Biochemist: How does the starting design, an 88-residue minibinder, sit on its target, an ArpU family transcriptional regulator from Leuconostoc?

Target: MQIVTYDIDKKEVKHFLQQLPKIAIVAHINLANQQLSSRTLSDMPVNSNNRNTTLDMLDRTMEARNVISRVIEALEHMPHDSYKNIIKLRYLYELSYENIGDQLAISSRHVIRLIQDKALKKFALAYGMFD

Starting binder: SPEEFLKKLPKDDPEENRRALNAVHREIDKIYDIVFDMTDDINSGKLSGEEVEEFERSIEELDKILRELEAIRREIKRRLRIIDEENQ

Modelled complex:
Amino acid sequence: MQIVTYDIDKKEVKHFLQQLPKIAIVAHINLANQQLSSRTLSDMPVNSNNRNTTLDMLDRTMEARNVISRVIEALEHMPHDSYKNIIKLRYLYELSYENIGDQLAISSRHVIRLIQDKALKKFALAYGMFD
Amino acid sequence: SPEEFLKKLPKDDPEENRRALNAVHREIDKIYDIVFDMTDDINSGKLSGEEVEEFERSIEELDKILRELEAIRREIKRRLRIIDEENQ
Repeated sequence: MQIVTYDIDKKEVKHFLQQLPKIAIVAHINLANQQLSSRTLSDMPVNSNNRNTTLDMLDRTMEARNVISRVIEALEHMPHDSYKNIIKLRYLYELSYENIGDQLAISSRHVIRLIQDKALKKFALAYGMFD
Repeated sequence: SPEEFLKKLPKDDPEENRRALNAVHREIDKIYDIVFDMTDDINSGKLSGEEVEEFERSIEELDKILRELEAIRREIKRRLRIIDEENQ
């Protein structure tokens, strides 16, 4: 039996995750909110009462919200709490590798190794980011 | 050099040392991300032997810079710890 393996470009996944803070600004979402969930995002109101908002700006906001919602849903479906938490700490909460290591009582180089070897691949599989 | 950088940083000024610490953290993070990308490229199997050797040399130079920045970080953290204890 042949197990299907996916070709995951970890550098591309990392660079995508690094854009999340900018995307969240467009979406008007606070990534540091620990109660953030796919349900919370689906219940967020759309600010349609801004007289200066164009249809293009509204479309961009909704597109950004869809990306963030998909990221949050992928994180919710990751089976390992430790890899999910490292992704959140690095890319949603924007902690340095040093501060993540301090929180987890491991070295910053160990944090980087966990991201590079494991966490990005697990996220990419949950998100559907592969060729 | 670490010594030259630290010489320009007042030992007992918590605001300047915290500002410098934040800047050092950002530089260390940037270098770690560059090394991350180069390591991933090396392990991809897509680089020629000559390209791998070039990347490995670059990583060695970046690691040298990291060690210098980590030394600066350690001293700044030491200074801030002393300042905080004196304000207790």

Structural biologist: It docks through its second and third helices. On helix 2, Y32 and F36 rest against the target, while nearby aspartates pair with target K11, K14 and R90. Helix 3 forms salt bridges with target R109 and E98. All structures and outcomes here are computed predictions, not measurements. Each round is compared with the baseline, the best design so far.

Biochemist: What is the net effect on binding of the change Y32L?

Structural biologist: A large predicted gain, making this the baseline. Like tyrosine, leucine lies against target Y97, R109 and I112. Binder D33 and F36 now pack against target Y97, and binder T39 hydrogen-bonds to target Q116, although binder D37 loses some contacts. The smaller side chain may let helix 2 settle more snugly.

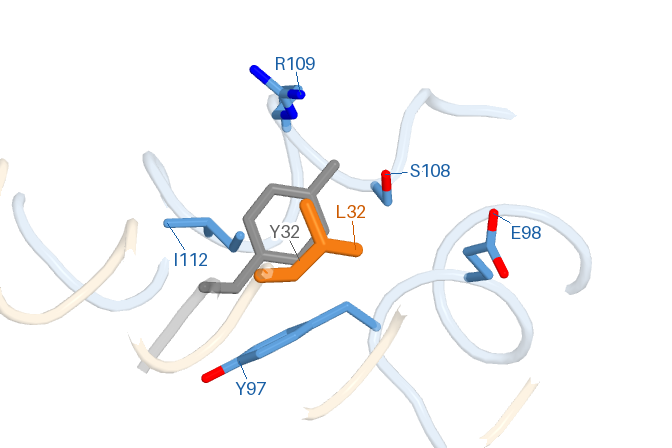
Y32L beside target Y97, R109 and I112, with the old side chain gray, the new one orange and target residues blue. The close-ups each come from a single predicted structure, whose polar contacts are dashed; the description keeps to bonds found in a majority of the models.

Biochemist: True or false: the D84E variant binds less tightly than the baseline.

Structural biologist: False; predicted binding is roughly equal. Neither acid makes steady contact with the target from this spot late in helix 3, so the extra length probably matters little. The baseline keeps D84.

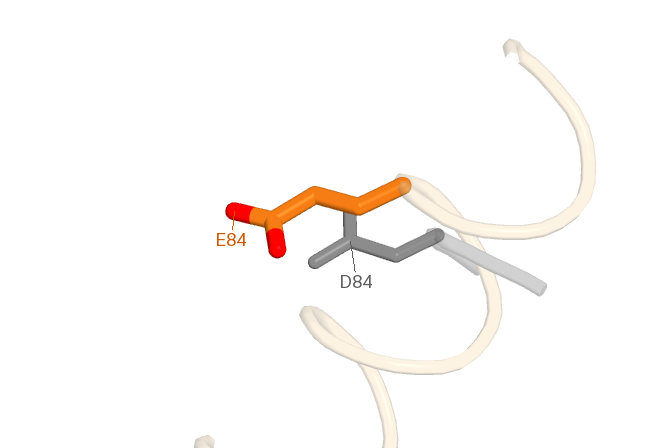
D84E, with no target residue near enough to be drawn.

Biochemist: Could L32A, I34T, D40E and R73D together boost affinity?

Structural biologist: Yes, they are predicted to, and all four carry forward. On helix 2, E40 retains the salt bridge to target K10 and adds packing against K10 and K11. Binder A32 loses touch with target R109, and position 34 stays off the interface. On helix 3, D73 replaces a salt bridge to target E98 with a like-charge approach. The longer reach of E40 may help, but this round isolates no single change.

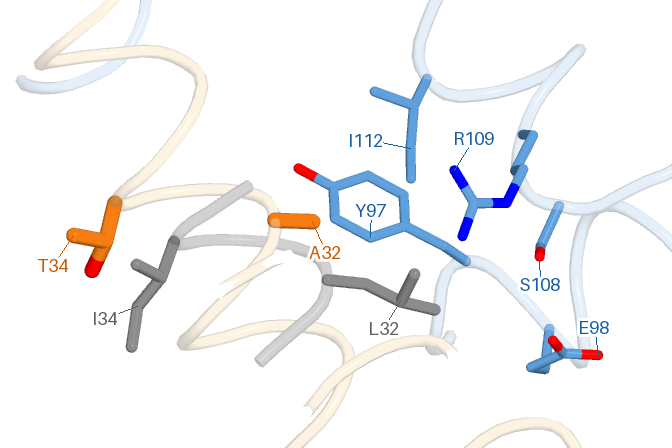
L32A and I34T, shown with target Y97, R109 and I112.

Biochemist: Tell me if D63Y compromises binding.

Structural biologist: Yes, modelled binding is compromised, so D63 stays. This helix 3 aspartate pairs with target R109, whereas tyrosine finds no lasting partner. Contacts with target S96 and D102 also disappear elsewhere. Losing the charge pair is a plausible cause.

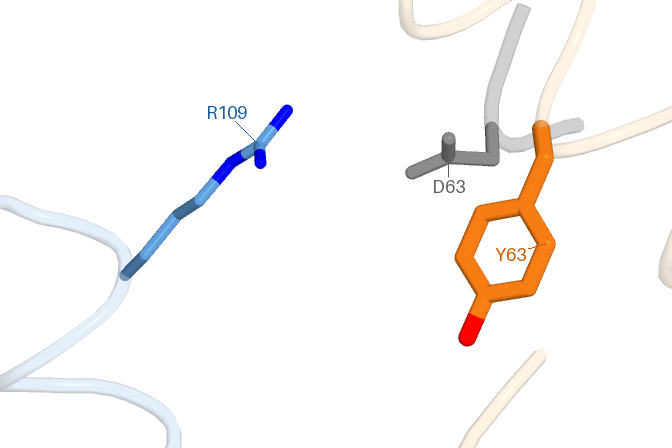
D63Y, shown with target R109.

Biochemist: What does D29Q do to binding overall?

Structural biologist: It brings a large predicted loss and is dropped. On helix 2, D29 forms a salt bridge with target R90 and a hydrogen bond to the backbone of target Y97. Glutamine hydrogen-bonds to R90 but loses both original bonds, and binder D33 loses its own bridge to that arginine. A neutral amide seems a poor substitute here.

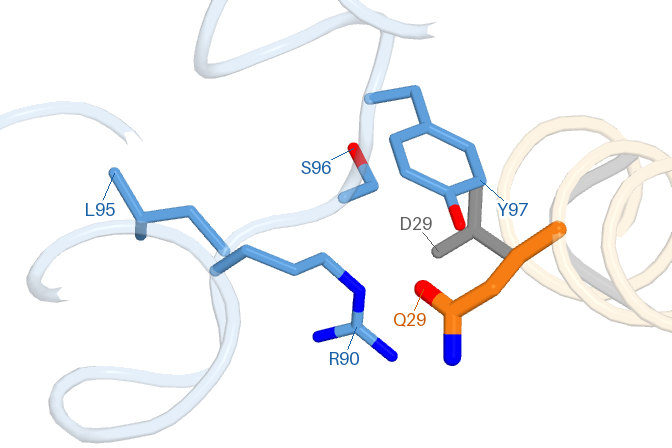
D29Q beside target R90, S96 and Y97.

Biochemist: True or false: A32L loosens binding relative to the baseline.

Structural biologist: False; it is predicted to bind more tightly and becomes the baseline. Leucine keeps alanine's contacts with target Y97 and I112 and also reaches S108, apparently filling the space better. Binder F36 regains target I112, and binder E40 hydrogen-bonds to target Q116. This suggests the earlier combination gained despite its alanine.

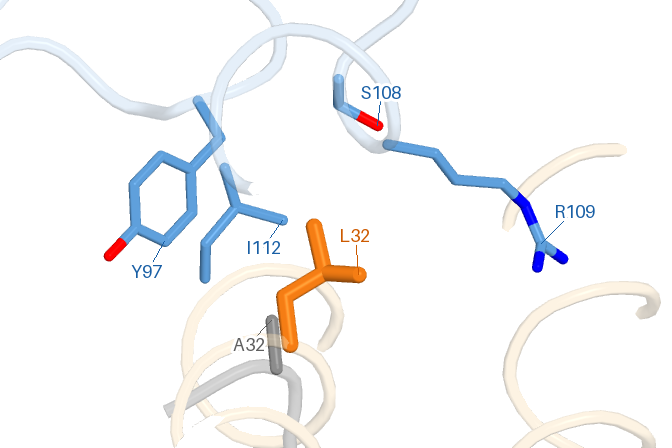
A32L beside target Y97, S108 and I112.

Biochemist: Could E70Q strengthen binding?

Structural biologist: No, predicted binding falls sharply, and E70 stays. This helix 3 glutamate forms a salt bridge with target R109. With glutamine, the binder has no reliable placement, so its contacts cannot be read. Since the side chains are similar in size, charge is probably what matters.

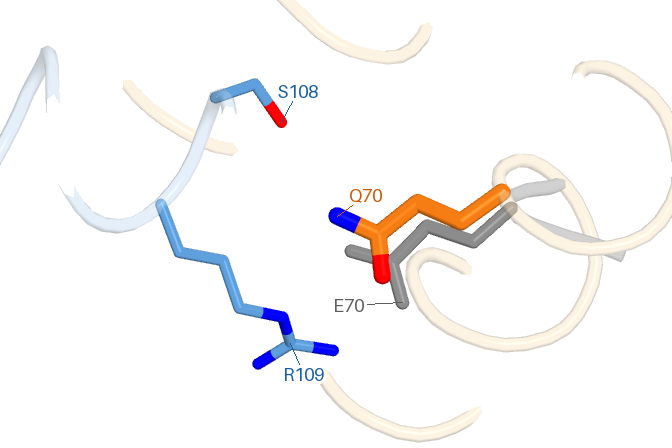
E70Q laid onto the baseline's pose, near target S108 and R109.

Biochemist: Tell me whether L66Q harms binding.

Structural biologist: No, predicted binding is about level, and the baseline keeps L66. Both side chains lean on target R109 from helix 3, so that contact apparently tolerates a polar residue.

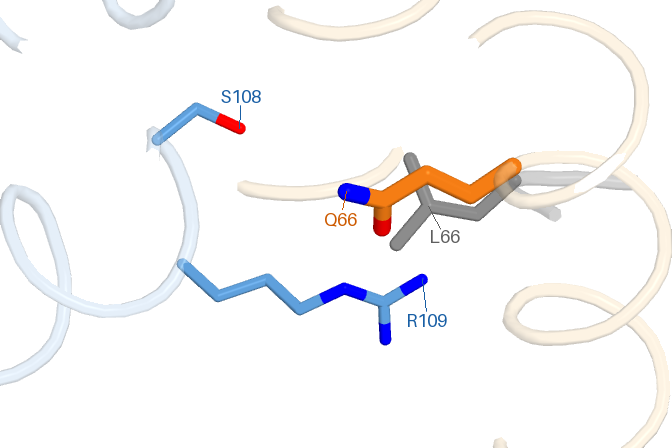
L66Q near target S108 and R109.

Biochemist: What is the net effect of D29R?

Structural biologist: A large loss in predicted binding, so it is set aside. The aspartate's bonds to target R90 and Y97 give way to an uncertain docking arrangement. Arginine would put a bulky positive group beside the positive R90, presumably turning attraction into repulsion.

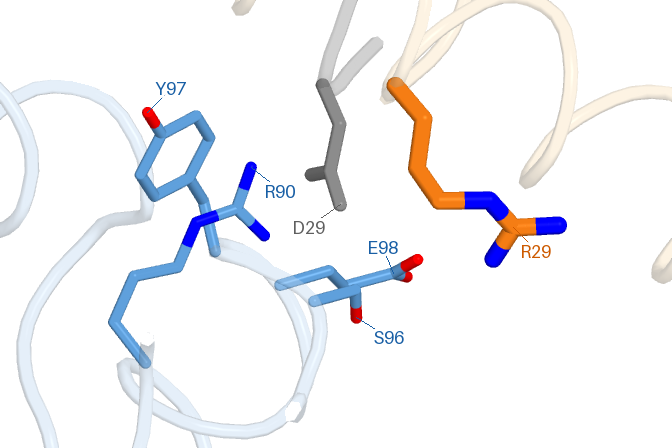
D29R, shown with target R90, S96, Y97 and E98.

Biochemist: True or false: the F36H variant holds the target less tightly.

Structural biologist: True, far less tightly in the prediction, so F36 remains. From helix 2, phenylalanine nestles among target K10, K11, K14, I112, Q116 and L120. Histidine keeps only Q116, and binder E40 loses its hydrogen bond to that residue. A smaller, more polar ring probably suits this lining of hydrophobic side chains and lysine stems poorly.

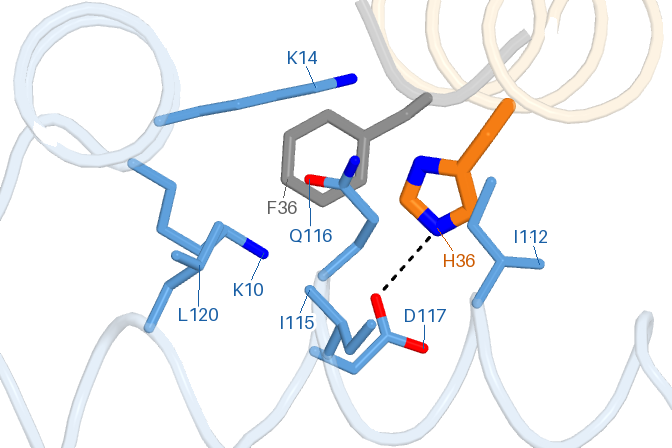
F36H among target K10, K14, I112, Q116 and L120.

Biochemist: Might D63N raise affinity?

Structural biologist: No, expected affinity drops steeply, and the baseline stands. Asparagine loses the salt bridge to target R109, makes no steady contact in its place, and the binder shifts position. It is close to aspartate in shape, so this result and D63Y both point to a need for negative charge.

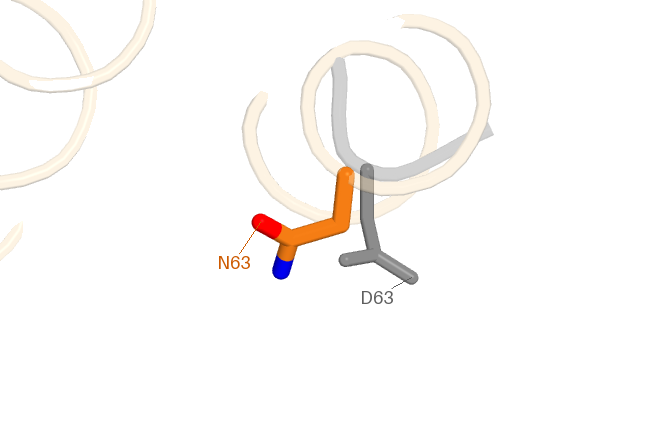
D63N with the old binder laid onto the new pose and no target residue close enough to draw.

Biochemist: Tell me if combining H25Q, L32M, F36S and D41Q compromises binding.

Structural biologist: Yes, predicted binding suffers severely, and none is kept. In the baseline, H25 hydrogen-bonds to target S96, D41 pairs with target K11, and L32 and F36 supply hydrophobic packing, all from helix 2. The variant cannot be placed with confidence. Losing the phenyl ring is a reasonable suspect, given F36H, but the effects cannot be separated.

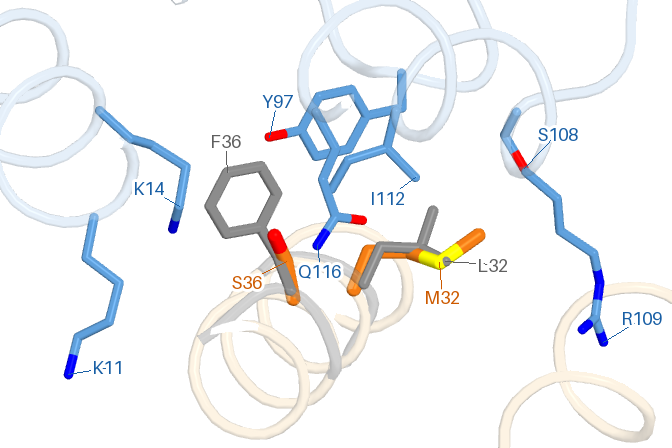
F36S and L32M laid onto the baseline's pose, near target K14, Y97, I112 and Q116.

Biochemist: On balance, how does I28Y affect binding?

Structural biologist: It gives a predicted net loss, so I28 stays. This helix 2 isoleucine only grazes target S108. Tyrosine packs against that serine and hydrogen-bonds to it, while binder L32 loses its contact there. The ring may compete with leucine, though the contacts alone do not settle why it fares worse.

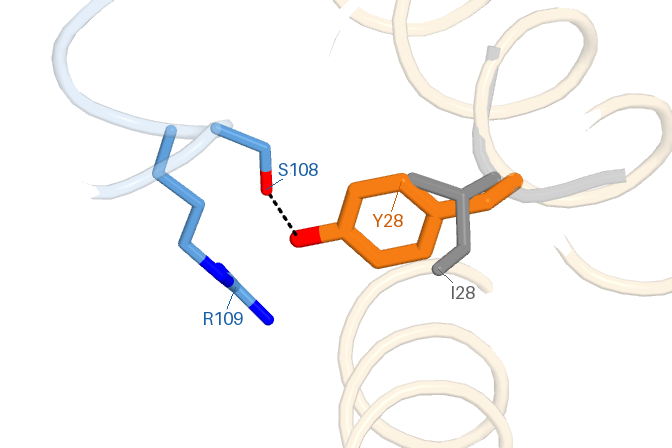
I28Y beside target S108 and R109.

Biochemist: True or false: D29E, D33Y, F36V and K77Y together weaken binding.

Structural biologist: True; modelled binding is far weaker, and the baseline is unchanged. No dependable arrangement emerges. Besides altering D29 and F36, the set removes the charges that link binder D33 to target K14 and R90, and binder K77, on helix 3, to target E98 and D102. Any of these could contribute.

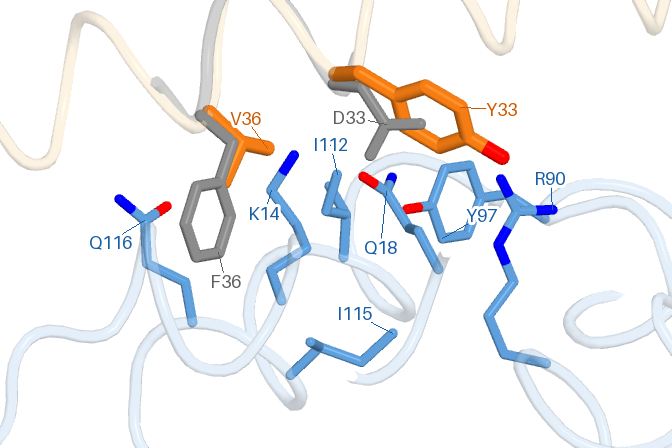
F36V and D33Y laid onto the baseline's pose, near target K14, R90, Y97 and Q116.

Biochemist: Could R67Q improve affinity?

Structural biologist: No, binding is expected to stay level, and R67 remains. This helix 3 arginine sits near the like-charged target R109, which glutamine merely brushes. Removing the charge brings no clear benefit, so any repulsion may be mild.

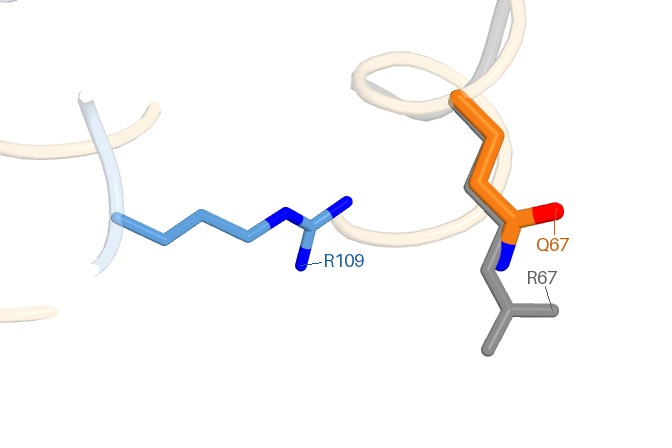
R67Q near target R109.

Biochemist: Tell me whether D29L impairs binding.

Structural biologist: Yes, predicted binding is badly impaired, so D29 is retained. The variant has no trustworthy pose. Leucine branches like aspartate, but it can neither pair with target R90 nor offer a side-chain hydrogen bond to the target's Y97 backbone, which likely explains the loss.

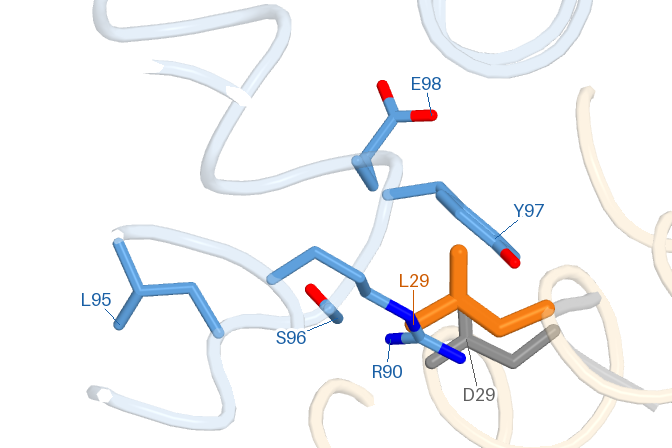
D29L laid onto the baseline's pose, near target R90, S96 and Y97.

Biochemist: What is the net effect of L32H, D37I, D41P and K77Y together?

Structural biologist: A large predicted loss, and none carries forward. The binder's placement becomes uncertain. The set removes charges that paired with target K14, K11, E98 and D102, puts a polar ring at leucine's packing site, and adds a proline that could distort helix 2. Their individual shares are unknown.

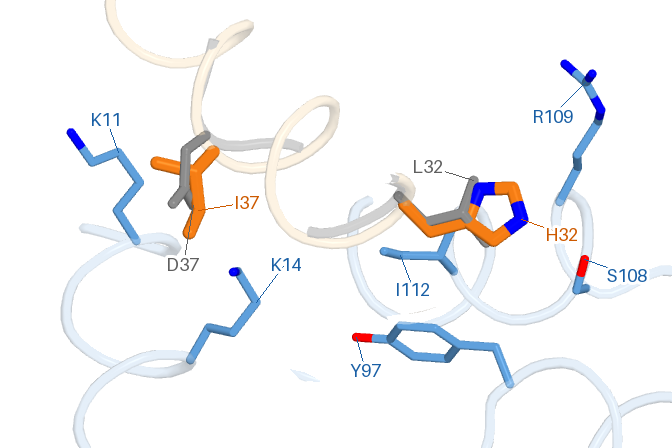
L32H and D37I laid onto the baseline's pose, near target K11, K14, Y97 and I112.

Biochemist: Which design comes out best overall?

Structural biologist: The baseline from the A32L round. It differs from the start by Y32L, I34T, D40E and R73D, is predicted to bind far better, and has a confidently modelled interface.

Final binder: SPEEFLKKLPKDDPEENRRALNAVHREIDKILDTVFDMTEDINSGKLSGEEVEEFERSIEELDKILRELEAIDREIKRRLRIIDEENQ

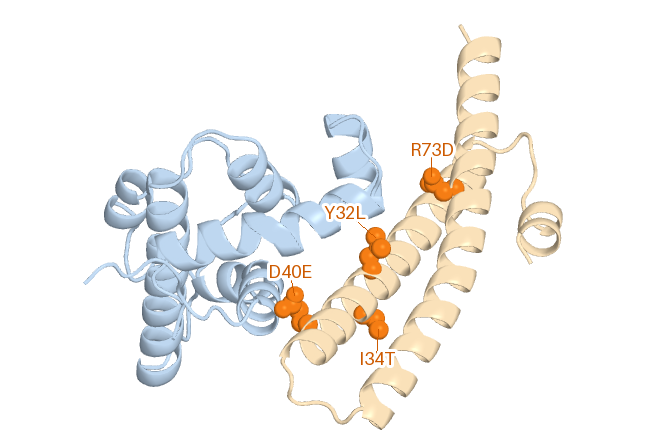
The final complex, with the target pale blue, the binder pale orange and side chains that differ from the start as orange spheres.

Biochemist: So what does this target want from a binder?

Structural biologist: The predictions favor a hydrophobic center flanked by acids. On helix 2, leucine at 32 suits target Y97 and I112 better than tyrosine or alanine does, and phenylalanine at 36 fills the patch around target I112, Q116 and L120. Aspartate is favored at 29, facing target R90, as are the helix 3 acids at 63 and 70, facing target R109.

Binder D33, D37, E40, D41 and K77 add further salt bridges, but they change only in groups, so their separate value is uncertain. Likewise, T34, E40 and D73 earn credit only as a set. Glutamine at 66 or 67 and glutamate at 84 make little difference.

The predictions argue against removing the negative charge at 29, 63 or 70, even with a similar amide, against tyrosine at 28, and against a smaller, more polar side chain at 36.